The target is the PTS EIIA type-4 domain-containing protein from Lacticaseibacillus.

Target sequence: MQIIITGHGHFATGLQSTIELLAGPQAQLKYVDFTSGMSESELHDELLKNTSQDEPVLFFCDLLGGTPFKQAVTITTEITPDNAVVVGCNVGSLLEVSPSLSSYSGAAGDLADQLVELSQQHTSHFKLQSHATKVDDDEDGI

Starting binder: SEKARRIEELLERLRTATDEAEILALQREILALIRELRGDREAFKEAVEAALEFGSVEFYRELGEVLDEAKRARAEEERRRQ

The two are predicted to dock like this:
């Protein structure tokens, strides 16, 4: 199973720098930026060049409806191996799945659903517990 | 193909449509035609590429379901050939 990470600007290489800092190089992850000097056709060819004819592929895109997403979806209509596309997922989801990608034998669509679920689990508004409950207990505990 | 031409016509109407009921009807017809193109890889690819230019979140979700159906049908056909 291979994941191709792609997005506007340095979305892909930015994620690469974080992942490699925390977990080292990941053989199953590829990174393709869509930069301002790049045409849609050039992005298509670069994404397609990073696919394997013999291995399932998942496209990890930054934004729904953006050029990287559209080119990834187009490529899924051109290739034979099993494939999927996700959008809006986070680095936490990638860090969790990357170590097992070389041995992953499930469907690309199932991995896509896992990445979405993991992204949701790793996203939160961090809140502190109220101290009012402890104060009330102390006061009542005379 | 005739289906591809019809899809292009519907996409042109969708580009300028403002009535919600008309938009939904156009989207449903476009998706039904794309489903019918599953056996013609080139026409299917061209229709999907054209449809990707007109996206609400809901349309992209429904297009994704069409693509998943096509992938499953293609995988089943290829397995039977081998």
């Amino acid at each position: 199973m291979q994941i191709i990470i792609t997005g506007h600007g340095h979305f892909a290489t930015g994620l690469q720098s974080t992942i490699e800092l925390l977990a080292g190089p990941q053989a199953q992850l590829k990174y393709v930026d869509f930069t301002s000097g790049m045409s849609e056709s050039e992005l298509h060819d670069e994404l397609l060049k990073n696919t394997s004819q013999d291995e399932p592929v998942l496209f990890f895109c930054d934004l729904l409806g953006g050029t990287p997403f559209k080119q990834a979806v187009t490529i899924t209509t051109e290739i034979t191996p099993d494939n999927a596309v996700v959008v809006g997922c986070n680095v936490g989801s990638l860090l969790e799945v990357s170590p097992s990608l070389s041995s992953y034998s499930g469907a690309a669509g199932d991995l896509a659903d896992q990445l979405v679920e993991l992204s949701q689990q790793h996203t939160s508004h961090f809140k502190l517990q109220s101290h009012a409950t402890k104060v009330d207990d102390d006061e009542d505990g005379i | 193909s005739e289906k591809a031409r019809r899809i292009e016509e519907l996409l042109e109407r969708l580009r300028t449509a403002t009535d919600e009921a008309e938009i939904l009807a156009l989207q449903r017809e476009i998706l039904a035609l794309i489903r019918e193109l599953r056996g013609d890889r080139e026409a299917f690819k061209e229709a999907v590429e054209a449809a990707l230019e007109f996206g609400s979140v809901e349309f992209y979700r429904e297009l994704g379901e069409v693509l998943d159906e096509a992938k499953r049908a293609r995988a089943e056909e290829e397995r039977r050939r081998q």

All structures and binding effects described here are computed, and none are measured.

## Mutant 1

Q: What does L52F+E78S do to the starting binder, the first incumbent?

A: It is predicted to diminish binding greatly. Binder L52, in helix 3, rests against target K70 and V73, while binder E78 has no lasting partner. The mutant cannot be placed reliably, so crowding by the larger ring is only an inference.

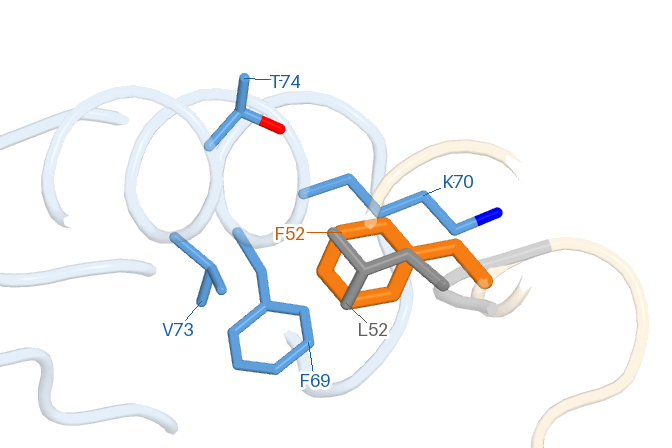
L52F near target K70 and V73, with the old side chain gray, the new one orange and target residues blue. Dashes in these pictures mark polar contacts in a single prediction; the text follows the consensus of the predictions, so the two can differ.

## Mutant 2

Q: How does L52S+L67N fare?

A: Predicted binding is sharply diminished, and no dependable complex emerges. Binder L67, in helix 4, grazes target V73 and T77 in the incumbent. Making both leucines polar probably strips nonpolar cover from target V73.

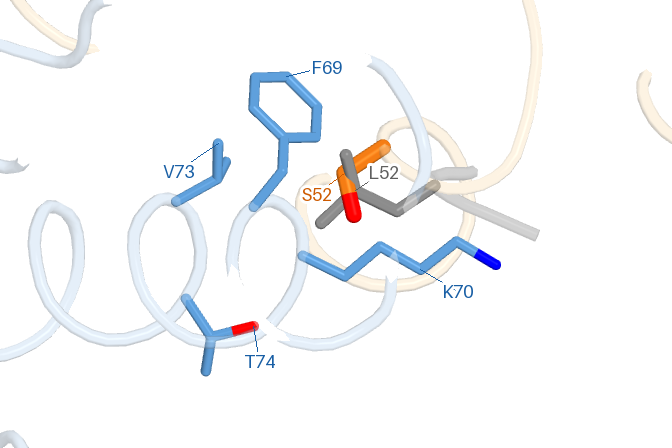
L52S beside target F69, K70, V73 and T74.

## Mutant 3

Q: What about L52F+E53D?

A: The pair is predicted to diminish binding severely. Binder E53 forms a salt bridge with target K70, which a shorter aspartate might struggle to reach. The mutant's placement is uncertain, however, and L52F could be responsible.

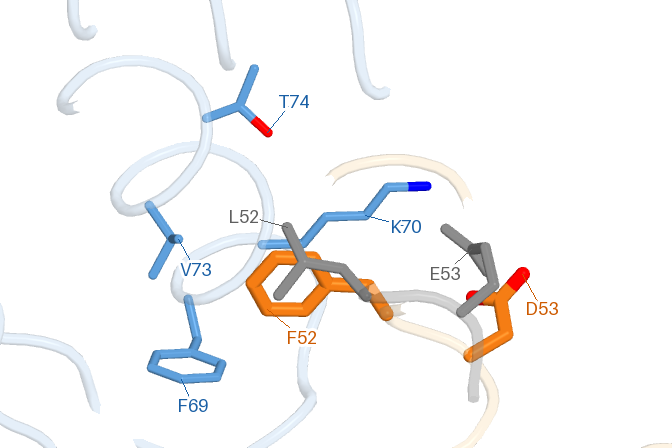
L52F+E53D near target K70 and V73.

## Mutant 4

Q: What follows from R41K+E49S+L52M+R74P?

A: Binding is expected to diminish greatly. Methionine keeps leucine's partners and adds target F69, but binder S49 only skims target T74, binder K41 loses arginine's slight touch on target T80, and the bridge to target K70 disappears. Proline may also disrupt helix 4.

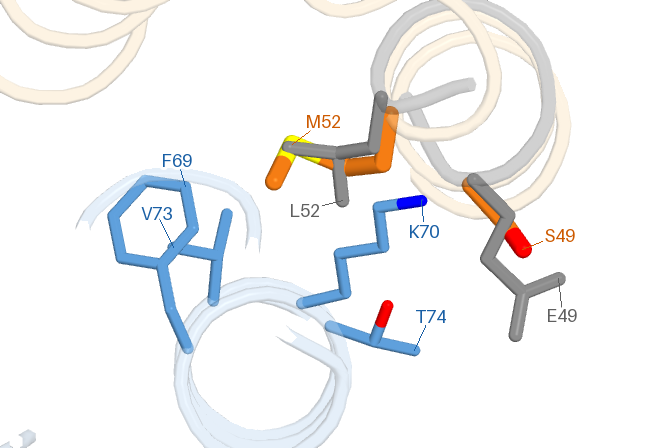
L52M+E49S facing target F69, K70, V73 and T74.

## Mutant 5

Q: How does V57P+E65V compare with the incumbent?

A: It is predicted to boost binding, and both edits are carried forward. Binder P57 meets target L64 just as valine does, and binder position 65 has no steady partner before or after. The contacts do not explain the gain.

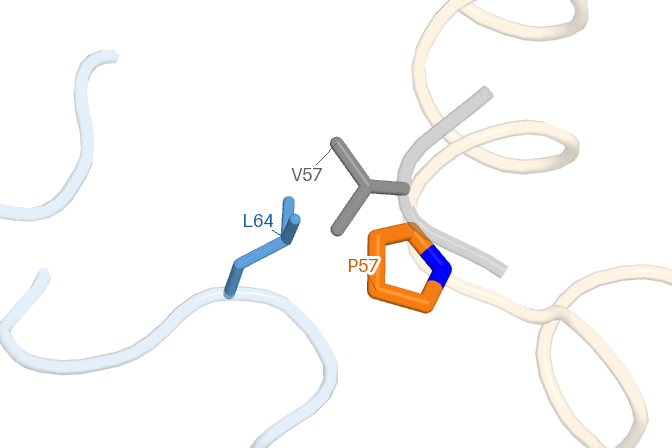
V57P next to target L64.

## Mutant 6

Q: What happens with F44Y+R74W?

A: A boost in binding is predicted, making this the incumbent. Binder Y44 keeps a ring against target T77, and binder W74 joins it there, a contact the arginine lacks. Binder K45 gains target T74, while binder K71 trades a hydrogen bond to target N83's backbone for one to target T76. Binder E49 also no longer sits near the like-charged target E78. Enclosing the threonine's methyl group with rings plausibly helps, though neither edit is tested alone.

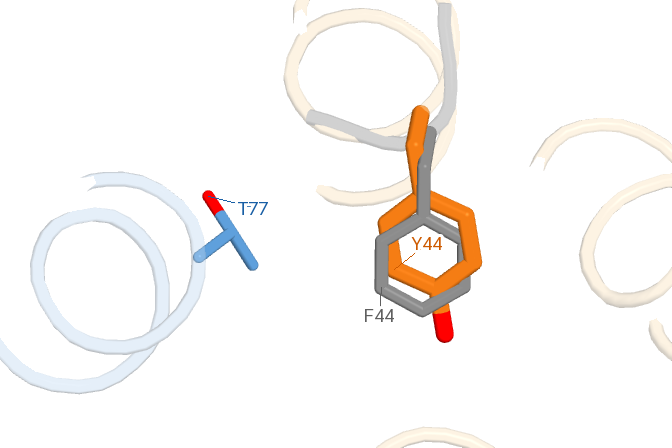
F44Y alongside target T77.

## Mutant 7

Q: What is the effect of R41P+L52Y?

A: Modelled binding is heavily diminished, with no trustworthy arrangement of the complex. The incumbent's R41 donates a hydrogen bond to target T77's backbone, which proline cannot do. Tyrosine may also fit poorly against target K70 and V73.

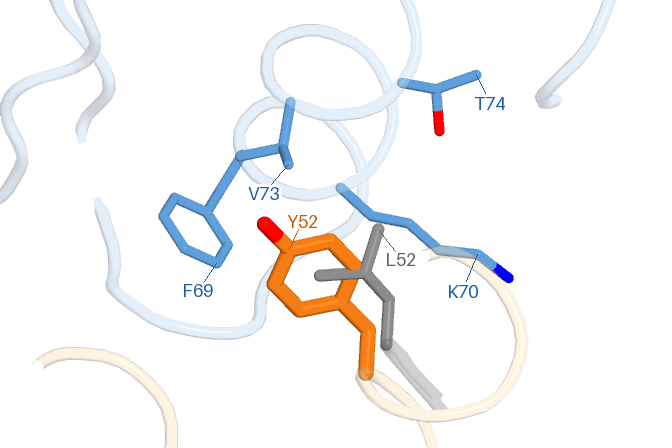
L52Y among target F69, K70, V73 and T74.

## Mutant 8

Q: And E49Q+L52Y+Y60L+K71Q?

A: These edits are predicted to diminish binding drastically. In the incumbent, binder Y60 covers target L64, G65 and F69, and binder K71 hydrogen-bonds to target T76 and N83. Both change along with the partners of target K70, V73 and T74, and without a reliable placement no cause can be singled out.

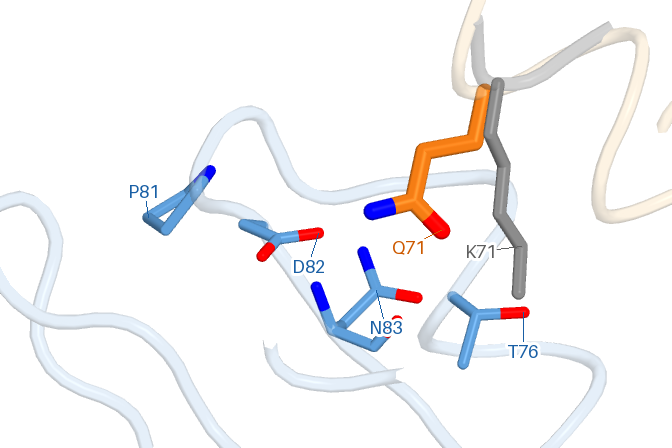
K71Q, laid onto the incumbent's pose, near target T76 and N83.

## Mutant 9

Q: Does L52Y+L67N alter binding?

A: It is predicted to diminish it greatly. Tyrosine adds target F69 and asparagine hydrogen-bonds to target T76, but binder V48 leaves target T77 and binder K71 leaves target T76. The new contacts seem to come at the expense of the surrounding fit.

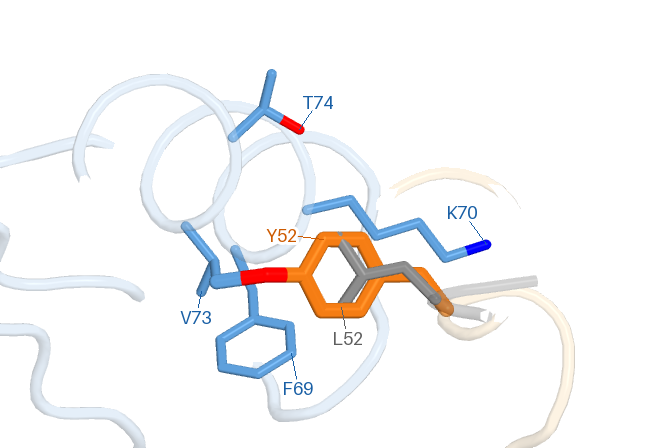
L52Y beside target F69, K70 and V73.

## Mutant 10

Q: Where does K45Y+W74L lead?

A: To much diminished predicted binding. Binder Y45 still lies against target T74 and E78, but a hydrogen bond replaces the salt bridge to that glutamate. Binder L74 loses tryptophan's contact with target T77, and binder R41 and K71 lose hydrogen bonds. Both charge pairing and aromatic cover may matter.

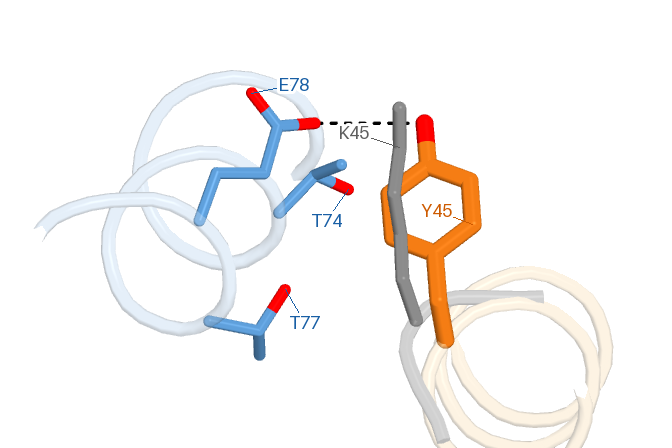
K45Y facing target T74, T77 and E78.

## Mutant 11

Q: What comes of Y44S+E49N?

A: Binding is predicted to diminish steeply. Binder N49 gains a hydrogen bond to target T74, but binder S44 and V48 are out of contact with target T77. Binder L67 settles against that threonine, apparently without making up for the missing ring.

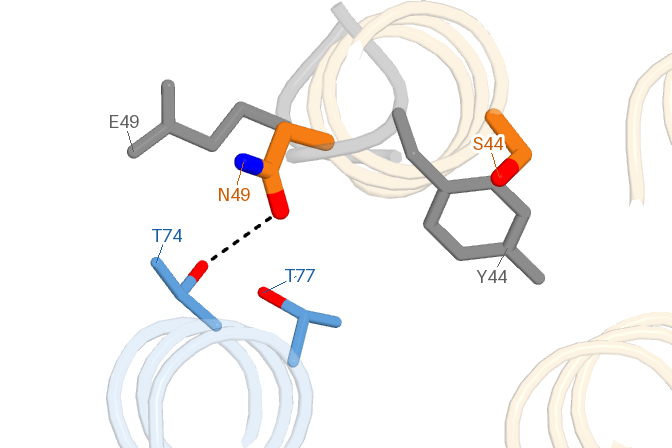
E49N+Y44S near target T74 and T77.

## Mutant 12

Q: How does L67T+K71S turn out?

A: It is predicted to diminish binding. Binder S71 retains a hydrogen bond to target N83 but loses target T76, and binder T67 only brushes target V73. Shorter side chains probably span this gap less well.

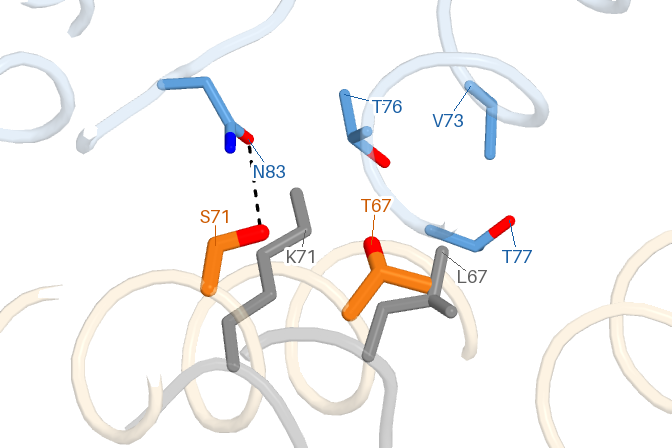
K71S+L67T with target V73, T76, T77 and N83.

## Mutant 13

Q: What does K45R+E49K do?

A: Predicted binding stays about level, and the incumbent remains. Binder R45 preserves lysine's salt bridge to target E78, suggesting that either positive side chain serves. Binder K49 touches target T74 more lightly than glutamate does.

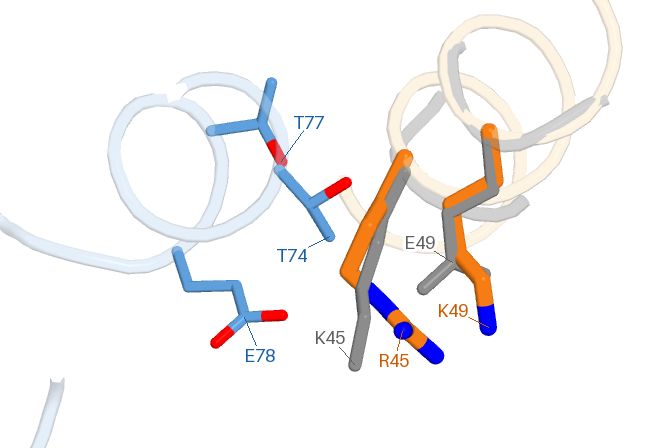
K45R+E49K opposite target T74, T77 and E78.

## Mutant 14

Q: How about P57V+W74V?

A: Computed binding is greatly diminished. Binder V57 still meets target L64, but binder V74 falls short of target T77, and hydrogen bonds to target T76 and the backbone of T77 vanish. The resemblance to mutant 10 hints that tryptophan supports this patch.

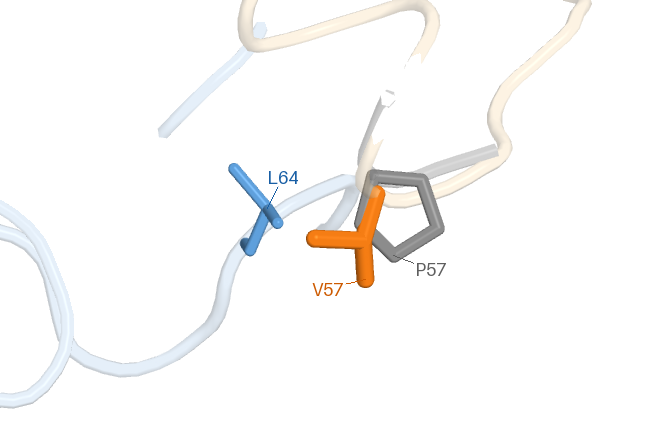
P57V beside target L64.

## Mutant 15

Q: What results from Y60I+W74V?

A: The combination is expected to diminish binding strongly. Binder I60 keeps target L64 and F69 but loses G65, whose exposed backbone may suit a flat ring. Binder position 74 again loses target T77, and binder K71 again leaves target T76.

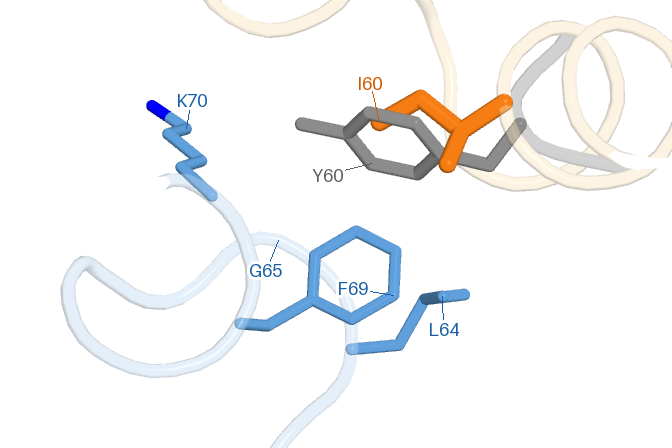
Y60I near target L64, G65 and F69.

## Mutant 16

Q: How does K45N+P57Y+L67W+K71T perform?

A: It is predicted to diminish binding severely, and its position on the target is unresolved. It removes the lysines that engage target E78, T76 and N83 and adds bulk near target L64 and V73. Any of these changes could contribute.

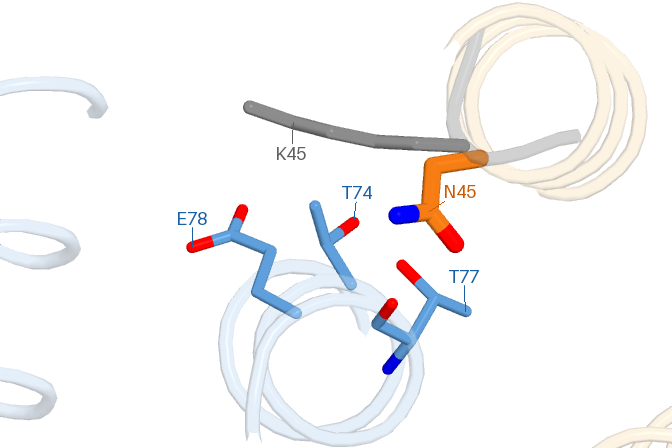
K45N, laid onto the incumbent's pose, near target T74, T77 and E78.

## Mutant 17

Q: What happens with I34V+E49K+F54V+L67I?

A: This set is predicted to boost binding and becomes the incumbent. Binder K49 keeps contact with target T74, and its charge may suit nearby target E78, although mutant 13 carries it without gain. Binder I67 adds a faint touch on target T76, while binder positions 34 and 54 have no steady target partners. The contacts leave the cause unclear.

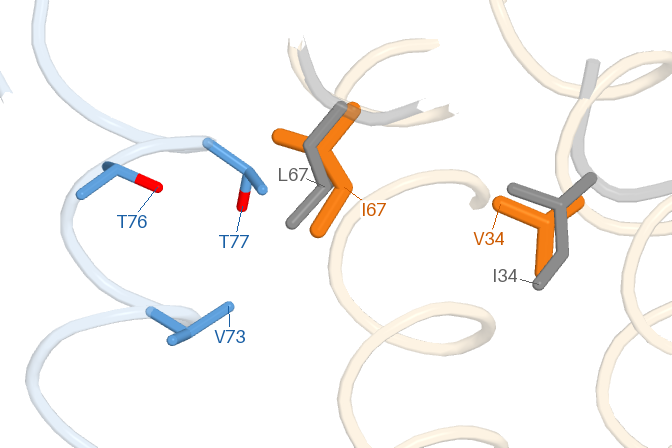
L67I+I34V, with target V73, T76 and T77.

## What the target wants

The best design combines mutants 5, 6 and 17, whose edits together are predicted to boost binding greatly over the start.

Final binder: SEKARRIEELLERLRTATDEAEILALQREILALVRELRGDREAYKEAVKAALEVGSPEFYRELGVVIDEAKRAWAEEERRRQ

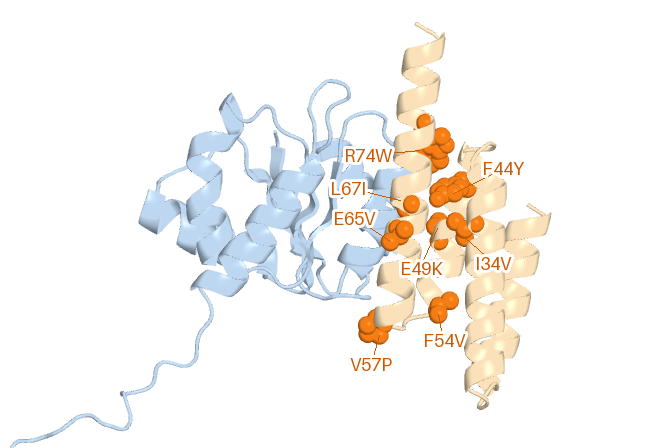
The final complex, with the target pale blue, the binder pale orange and side chains that differ from the start as orange spheres.

The predictions favor a largely nonpolar face on binder helices 3 and 4. Aromatic Y44 and W74, with V48, surround target T77. Binder L52 fits against target K70 and V73, compact P57 meets target L64, and the ring of Y60 covers target L64, G65 and F69.

Around that face they favor charged side chains with enough reach: binder lysine or arginine at 45 for target E78, E53 for target K70, K71 for target T76 and N83, and R41 for target T77's backbone. Binder position 49 accepts either charge.

They disfavor replacing binder L52, removing the rings at 44, 60 or 74, and shortening K71, although each of these lessons rests on combined edits. A new hydrogen bond appears to be a poor trade when it costs packing around target T77.